The target was a Staphylococcus transcriptional regulator of the SarA/Rot family. Its binding site was a largely helical surface, with exposed hydrophobic side chains bordered by charged residues and loops.

Target sequence: MNHTEKKIISELKKRHNLKLNDILFLHHLKTTDSRRISLHKVKQSIDFSLMEIHKSLTALTENGIIGKERSTEDERKVFITITDEQEEKMTEVLENFKILIKDTIQS

Starting nanobody (VHH) sequence: QVQLVESGGGSVQPGESLRLSCQASGRNFFIIVMAWYRQAPGKQRELVARINSDDDTDYGDSAWGRFTISRDNTRNTVYLQMTSLNVEDTAVYYCNGRAFILSPGIIIEDYWGRGTQVTVSS

Here is the predicted structure of the unmutated complex.
């Protein structure tokens, strides 16, 4: 891990309590442009292992950035839910990450 | 923006080992995920191994237990250690990298190397 990568990872953990893979997951959700996203469809479209999906889903939920709910009709179906406040927080996290990358690479 | 270059391919006999390397180079990029894929003649490209920046790994079914992905912490280099090779491992092996690219805004892009041939035959 080079000096730039170590700094970015450290600052991301410090500022947001997130890992780089969580930013990729969040970006994927943001590009889906939906407030209720089928976890099954995410598993089919994101280039993550099931373990990576579990880790990022847990981290983002515990930090209050997204929610999840089970279908009332079929409890095996899980959906990622995003409120208006959570969508604003997602955007803020992604913008702050962009600034972090820019500041670190260009310094 | 990012160039991936594989090395270490070649011809070996069944049961032997081989180590592939892939080096990323370029400007204004930050690699997040590196992976090895392979494609045998007449087959679809398939995941062999993947490693993210937290060193979490994922392996394709055909590689499980025999291949190990790793990377150099001081440079943008990923390795694939292949052991117990058999004829079905014959394929072109491709390096894949997912990177943040600094441009107006932030861009996430996938990059592919040209591939390196691995041939296993008696």
């Amino acid at each position: 891990m080079n000096h730039t990568e170590k700094k970015i990872i450290s600052e991301l953990k410090k500022r947001h309590n997130l890992k780089l893979n969580d930013i990729l997951f969040l970006h994927h959700l943001k590009t889906t442009d939906s407030r209720r996203i089928s976890l099954h469809k995410v598993k089919q479209s994101i280039d993550f292992s099931l373990m990576e999906i579990h880790k990022s889903l847990t981290a983002l939920t515990e930090n209050g950035i997204i929610g999840k709910e089970r279908s009332t009709e079929d409890e095996r179906k899980v959906f990622i839910t995003i409120t208006d406040e959570q969508e604003e927080k997602m955007t803020e996290v992604l913008e702050n990450f962009k600034i972090l990358i820019k500041d670190t690479i260009q310094s | 923006q990012v160039q991936l270059v594989e090395s270490g391919g070649g011809s070996v006999q069944p049961g032997e080992s081989l180590r592939l390397s892939c080096q990323a180079s370029g400007r204004n990029f930050f690699i997040i995920v590196m992976a090895w894929y392979r494609q045998a003649p007449g087959k679809q490209r398939e995941l062999v191994a993947r490693i993210n920046s937290d060193d979490d790994t994922d392996y394709g079914d055909s590689a499980w237990g025999r291949f190990t992905i790793s990377r150099d912490n001081t440079r943008n280099t990923v390795y694939l250690q292949m052991t117990s090779l058999n004829v079905e491992d014959t394929a072109v092996y491709y390096c894949n990298g997912r990177a943040f690219i600094l441009s107006p805004g932030i861009i996430i892009e996938d990059y592919w190397g040209r591939g390196t041939q691995v041939t296993v035959s008696s």

Nothing was measured experimentally; all structures and binding effects were predicted by computation. Residues are numbered sequentially along each chain, not by an antibody scheme.

At the start, binder F30 in CDR1 lay against target E5, I8 and L20. CDR2 made polar contacts with target D47, E52 and K55, while CDR3 covered target L24, H27 and the helical stretch from F97 to I105.

Round 1 introduced D54Y in CDR2, and the variant was predicted to bind far better than the starting design. The aspartate had rested against target K19. The tyrosine kept that contact, reached target I9 and hydrogen-bonded to the backbone of L20. A ring with a polar tip probably suited this partly hydrophobic spot better than a short, charged side chain. Elsewhere, binder S53 gained a hydrogen bond to target E5, and binder R98 one to the backbone of target D47. This design became the current lead.

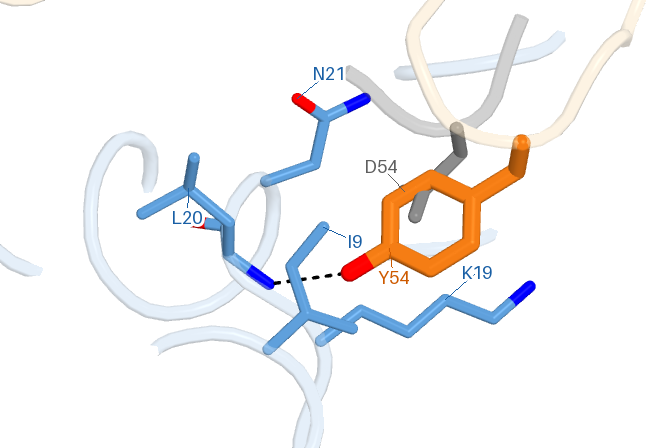
D54Y is shown with the old side chain in gray, the new one in orange, and target I9, K19, L20 and N21 in blue. Dashes in these pictures mark polar contacts in a single prediction; some don't hold up in repeat predictions, and the text doesn't count them.

Round 2 combined F29I, F30L and I107L, which together were predicted to bind worse than the current lead. Binder L30 retained target E5 and I8 but lost L20, while positions 29 and 107 had little or no contact before or after. The binder also gave up a hydrogen bond to target E52 and a salt bridge to K55. No single swap could be blamed from this round, and none was kept.

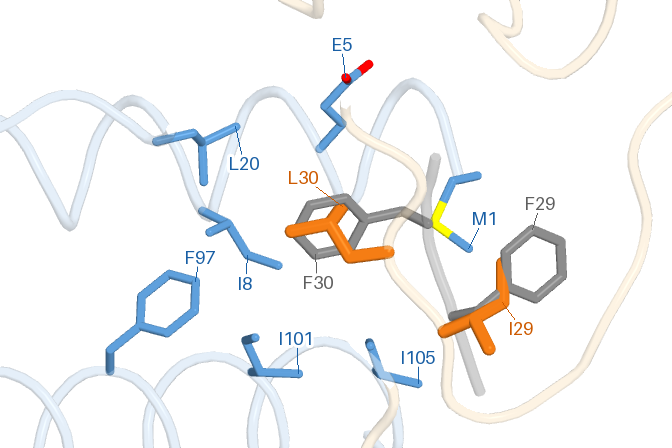
F30L and F29I are shown near target E5, I8, L20 and I105, with the old binder laid onto the new pose.

With F30L, N52S and S53F, the round 3 design was predicted to bind far worse. Binder F53 traded the serine's hydrogen bond to target E5 for packing against E5, I9 and L20. Binder S52 lost the bond to target E52, and L30 held only target I8. The pose moved, possibly to accommodate the new ring, although the three effects could not be separated.

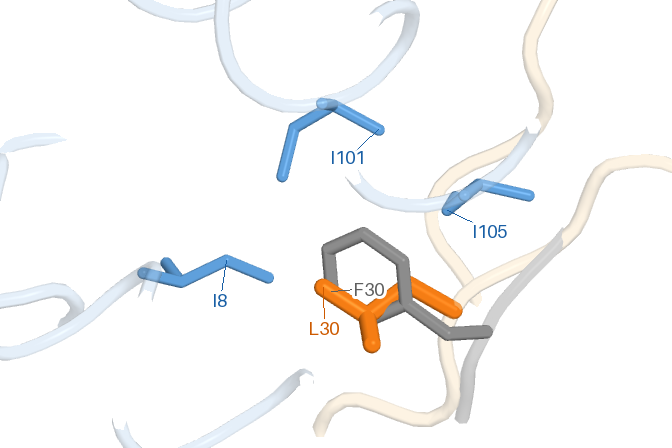
F30L is shown with target I8, I101 and I105, the old binder overlaid on the new pose.

Round 4 tested I107L alone, and it was predicted to bind worse. Neither side chain made lasting contact with the target, so local packing did not explain the result. The binder did shift, losing polar links to target E52, K55 and the D47 backbone, which suggested an indirect effect through the shape of CDR3.

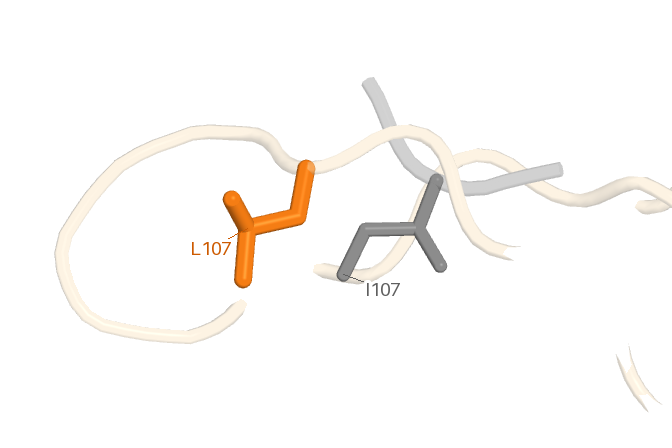
I107L is shown with no target residue near enough to draw.

In round 5, I108V gave a design predicted to bind worse than the current lead. The smaller valine kept target L24 and added H27, but the pose changed, and binder R50, N52 and D56 lost their polar links to target E52 and K55. Those losses may have outweighed the added packing in this background.

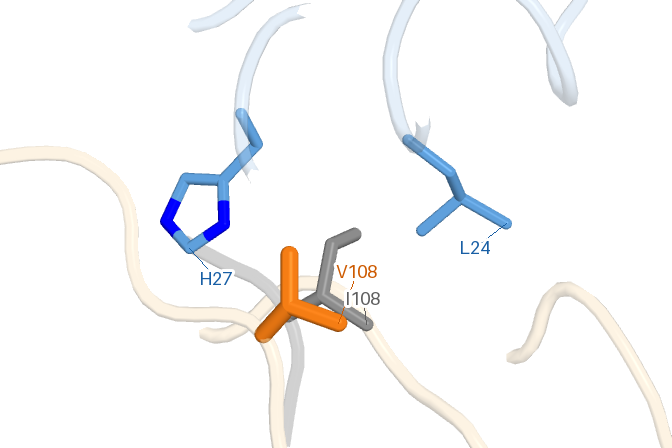
I108V is shown beside target L24 and H27, with the old binder laid onto the new pose.

Round 6 brought together I31N, I32Y and I106S; the variant was predicted to bind far worse. Binder I31 and I32 had only grazed the target, whereas I106 had rested on target H27, F97 and K98. The variant could not be placed reliably, so its contacts were unknown. Lost hydrophobic packing at position 106 and crowding at 32 were both plausible causes.

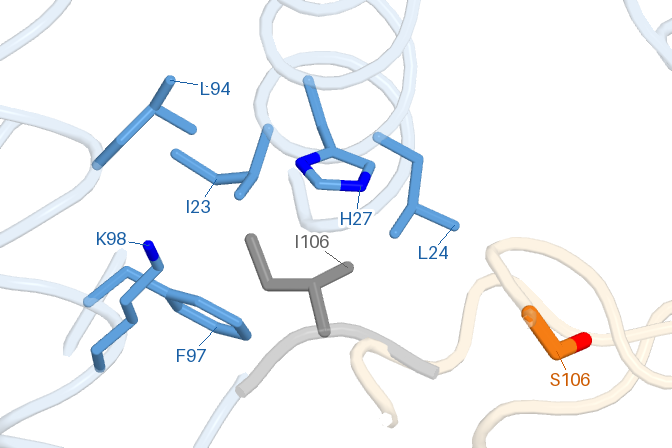
I106S is shown on the earlier design's pose, among target I23, L24, H27, L94, F97 and K98.

The CDR3 swaps R98Q, F100L and I106L in round 7 yielded a design predicted to bind far worse. Binder R98 had lain against target D47 and F48 and bonded to the D47 backbone, but glutamine only brushed D47. Binder L100 kept target F97 while losing L24 and I101, and binder L106 lost target K98. All three positions thus held less of the target.

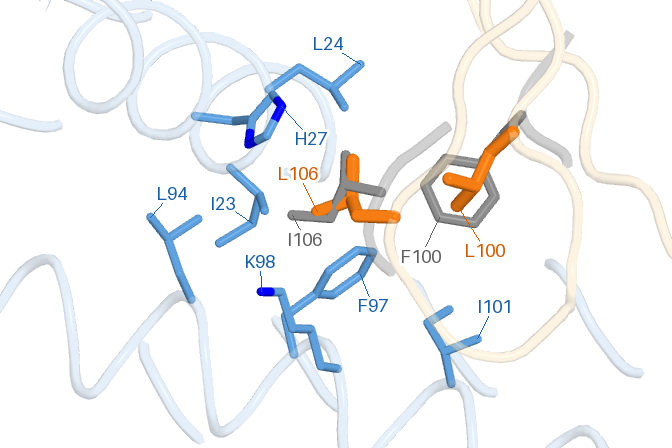
I106L and F100L are shown with target L24, H27, F97, K98 and I101.

Round 8 isolated R98Q, and this variant too was predicted to bind far worse, with no dependable placement on the target. Glutamine can donate hydrogen bonds but lacks the reach and positive charge of arginine. Those features probably helped anchor the binder at the target loop carrying D47.

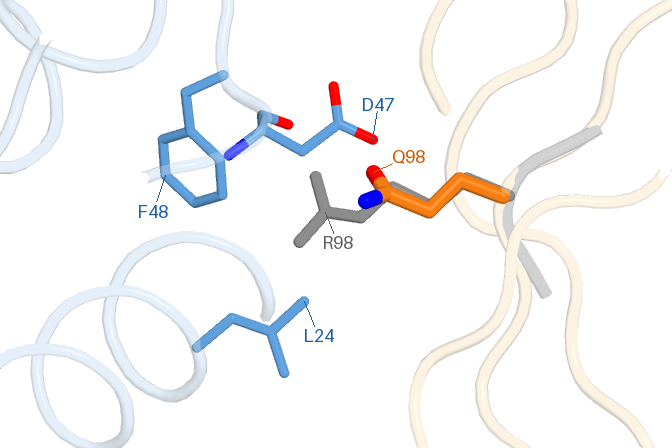
R98Q is shown on the earlier design's pose, near target L24, D47 and F48.

Round 9 joined I32V, I107L and I108V, and the combination was predicted to bind better. Where binder I32 had only skimmed target L20 and L24, valine settled against both. Binder L107 now reached target H27, and V108 touched both L24 and H27. The pose shifted, at the cost of polar links to target E52, K55 and the D47 backbone.

Since I107L and I108V had each been unfavorable alone, the gain depended on context. A shorter residue at 32 may have let the hydrophobic surfaces sit closer, but I32V was not tested by itself. All three swaps joined D54Y in the current lead.

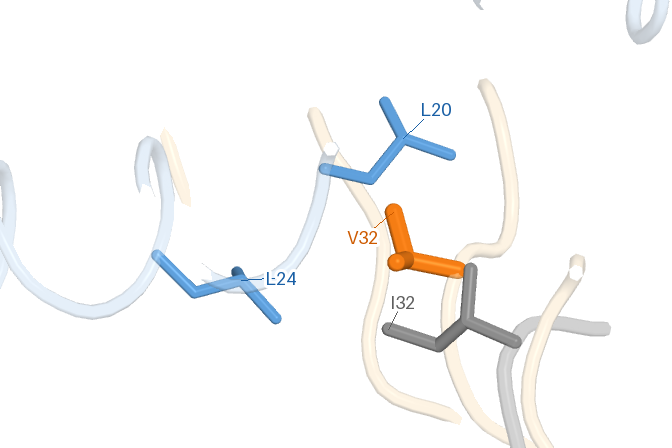
I32V is shown next to target L20 and L24.

After F29I in round 10, the design was predicted to bind about as well as the current lead. Both side chains made only glancing contact with target I105, so the ring appeared to contribute little. Binder L107 picked up target L94 without evident benefit, and the swap was not retained.

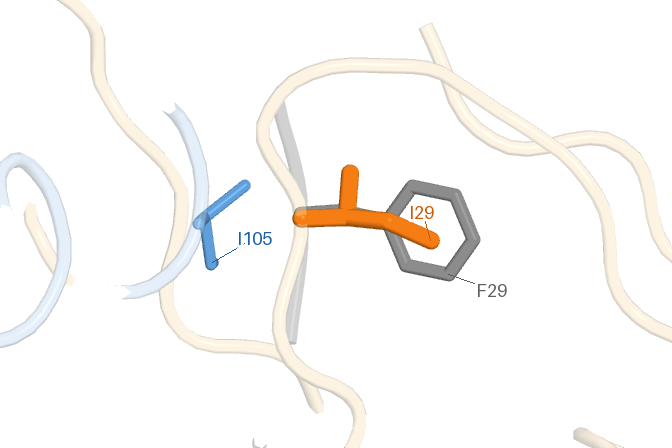
F29I is shown with target I105.

Round 11 tried F29M and left predicted binding essentially unchanged. The flexible methionine also stayed at the fringe of target I105, and binder N73 lost a hydrogen bond to target E5. Position 29 seemed tolerant of different hydrophobic shapes, and phenylalanine stayed.

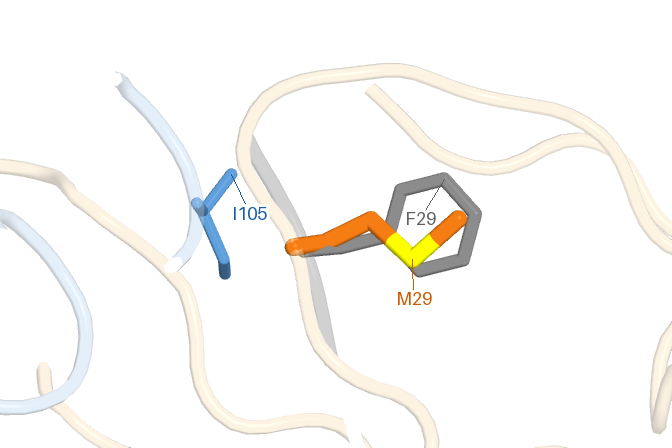
F29M is shown beside target I105.

The F100W variant of round 12 was predicted to bind far worse. Binder F100 had sat among target I23, L24 and F97, and tryptophan kept these and added H27. However, binder L107 lost its own contact with target H27, and binder S53 and N73 each lost an interaction with target E5. The larger ring may have displaced its neighbors, so touching more of the target did not mean a better fit.

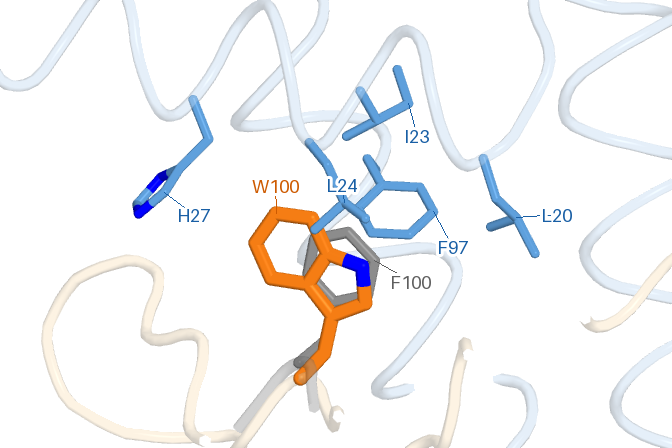
F100W is shown among target L20, I23, L24, H27 and F97.

Round 13 made the swap S53T, which was predicted to bind much like the current lead. Serine had both touched target E5 and hydrogen-bonded to it. Threonine lost the bond but, with its extra methyl group, packed against target E5, I9 and L20. The two effects may have cancelled, and serine was kept.

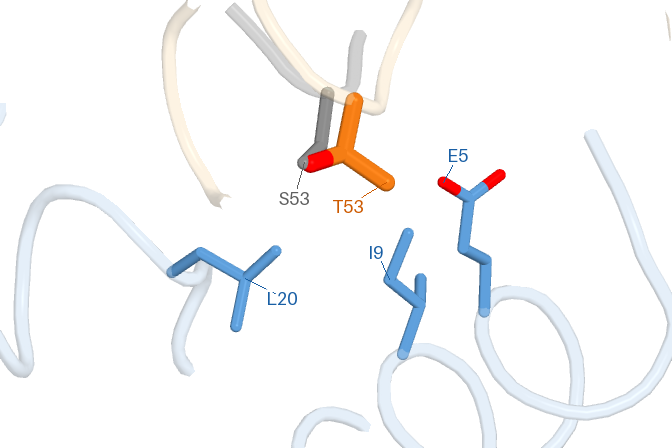
S53T is shown with target E5, I9 and L20.

D58E, in round 14, made no appreciable difference to predicted binding. The aspartate had scarcely reached target S49, and the longer glutamate brought its negative charge near target E52. Binder N28 also lost a hydrogen bond to target Q106. Any repulsion was apparently tolerated, but the swap was not carried forward.

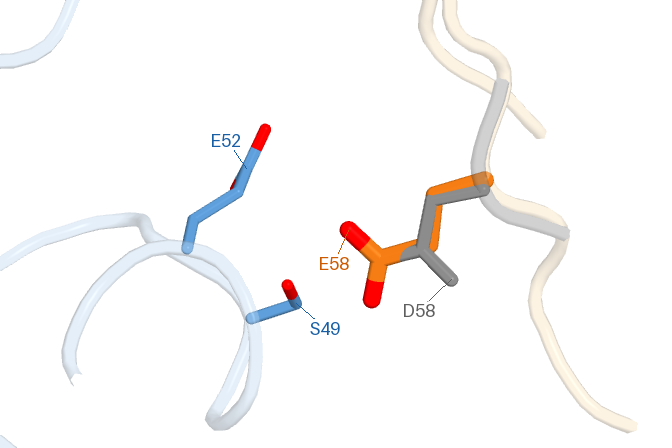
D58E is shown near target S49 and E52.

Round 15 applied F30L on its own, and the design was predicted to bind better. Leucine preserved the packing against target E5, I8 and L20 while releasing I101. Binder N52 regained its hydrogen bond to target E52, binder D58 met target S49, and binder F100 extended to target L20. The smaller side chain may have allowed these other positions to seat more closely. The same swap had appeared in rounds 2 and 3, but with other swaps and on an earlier lead. It now entered the current lead.

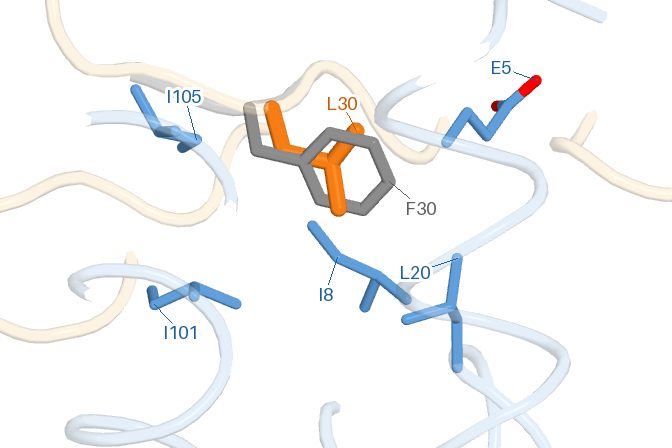
F30L is shown with target E5, I8, L20, I101 and I105.

With N52S in round 16, the nanobody was predicted to bind worse. The shorter serine lost the hydrogen bond to target E52 and only just reached target N21. New salt bridges from binder R50 to target D47 and E52 did not make up the difference, suggesting that asparagine had a more suitable length for this polar site.

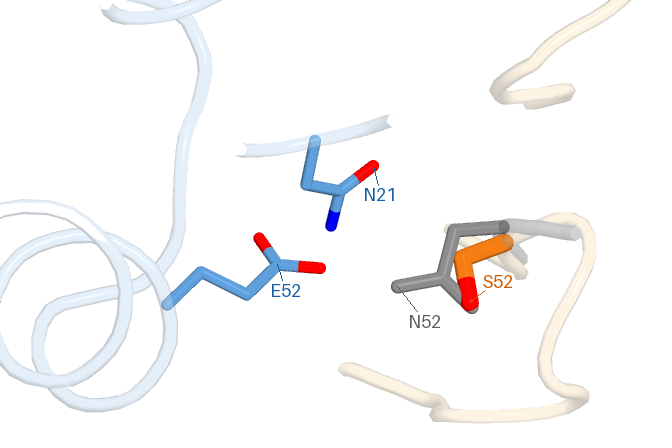
N52S is shown near target N21 and E52.

Round 17 combined F29I, L30I and N52E in a design predicted to bind far worse. Binder I30 kept target I8 but exchanged E5 and L20 for I101 and I105. The new glutamate at binder position 52 hydrogen-bonded to target N21, yet placed a negative charge beside target E52, the asparagine's former partner. Binder Y54 and R98 also lost their bonds to the target backbone. Since F29I had been neutral earlier, charge repulsion and altered packing at 30 were the likelier causes, though neither was isolated.

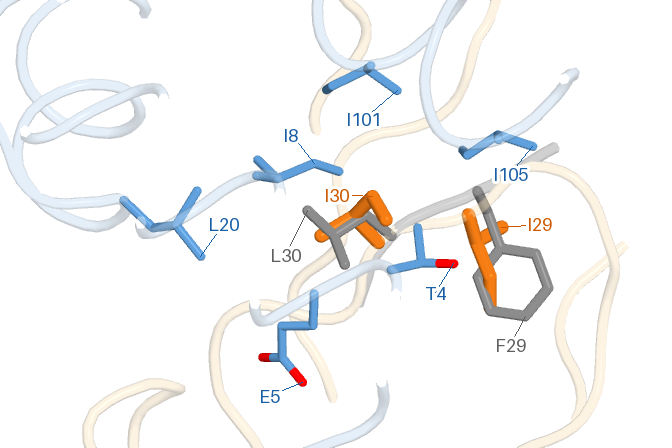
L30I and F29I are shown with target E5, I8, L20, I101 and I105.

In round 18, the single swap F100L was predicted to bind far worse. Phenylalanine had spanned target L20, I23, L24 and F97, whereas leucine reached only F97. Binder L107 also came away from target H27 and F97. Together with the tryptophan result, this pointed to a pocket that a phenyl ring fitted closely.

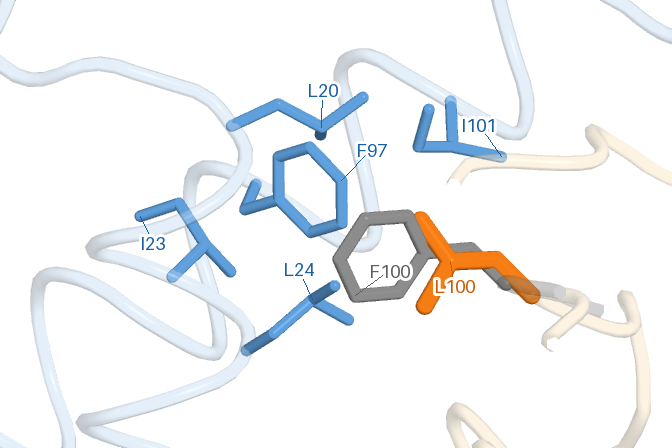
F100L is shown among target L20, I23, L24, F97 and I101.

Round 19 introduced V32T, R98G and L102F, and the result was predicted to bind far worse. No reliable pose emerged. In the current lead, binder V32 lay on target L20 and L24, and binder L102 on target I101, K102, I105 and Q106. Binder R98 touched target L24, bonded to the I46 backbone and formed a salt bridge with D47. Removing the arginine was a likely contributor, given round 8, but the other swaps were not tested separately.

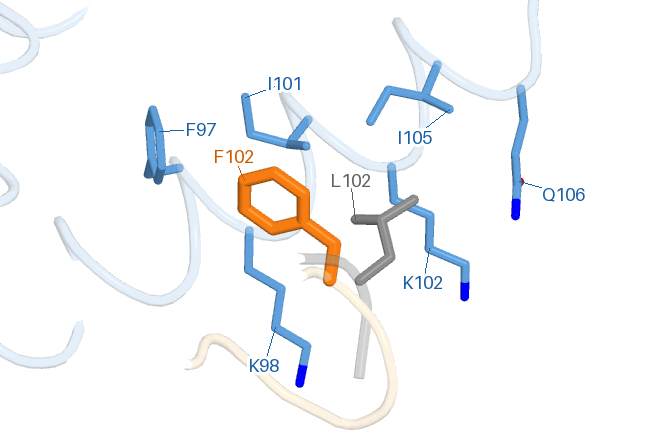
L102F is shown on the earlier design's pose, with target I101, K102, I105 and Q106.

The best design overall came from round 15 and carried F30L, I32V, D54Y, I107L and I108V. It was predicted to bind far better than the starting nanobody, and its interface was modelled with confidence.

Final sequence: QVQLVESGGGSVQPGESLRLSCQASGRNFLIVVMAWYRQAPGKQRELVARINSYDDTDYGDSAWGRFTISRDNTRNTVYLQMTSLNVEDTAVYYCNGRAFILSPGILVEDYWGRGTQVTVSS

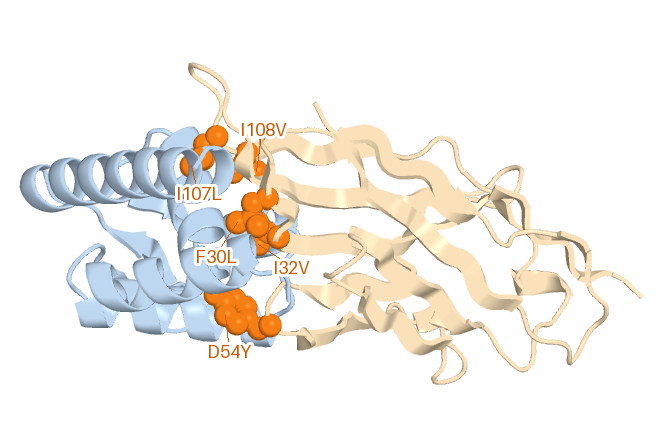
The whole final complex is shown with the target in pale blue, the binder in pale orange and the side chains that differ from the start as orange spheres.

The predictions favored a binder that covered the target's hydrophobic helical surface with closely sized side chains and held its margins with polar ones. The clearest preferences were tyrosine at binder position 54, against target I9, K19 and L20; arginine at 98, beside target I46 and D47; and phenylalanine at 100, among target L20, I23, L24 and F97. Leucine was favored at binder position 30, and asparagine at 52 as a neutral partner for target E52. Binder V32, L107 and V108 were favored as a set, around target L20, L24 and H27. Binder L102 covered the target helix from I101 to Q106, although its contribution was never isolated.

Binder positions 29, 53 and 58 tolerated the conservative swaps tried, without gain. The predictions argued against replacing binder R98, enlarging or shrinking F100, shortening N52, or making either swap at 107 and 108 without its partners. Less directly, they also argued against an acidic side chain at binder position 52, facing the target's own glutamate.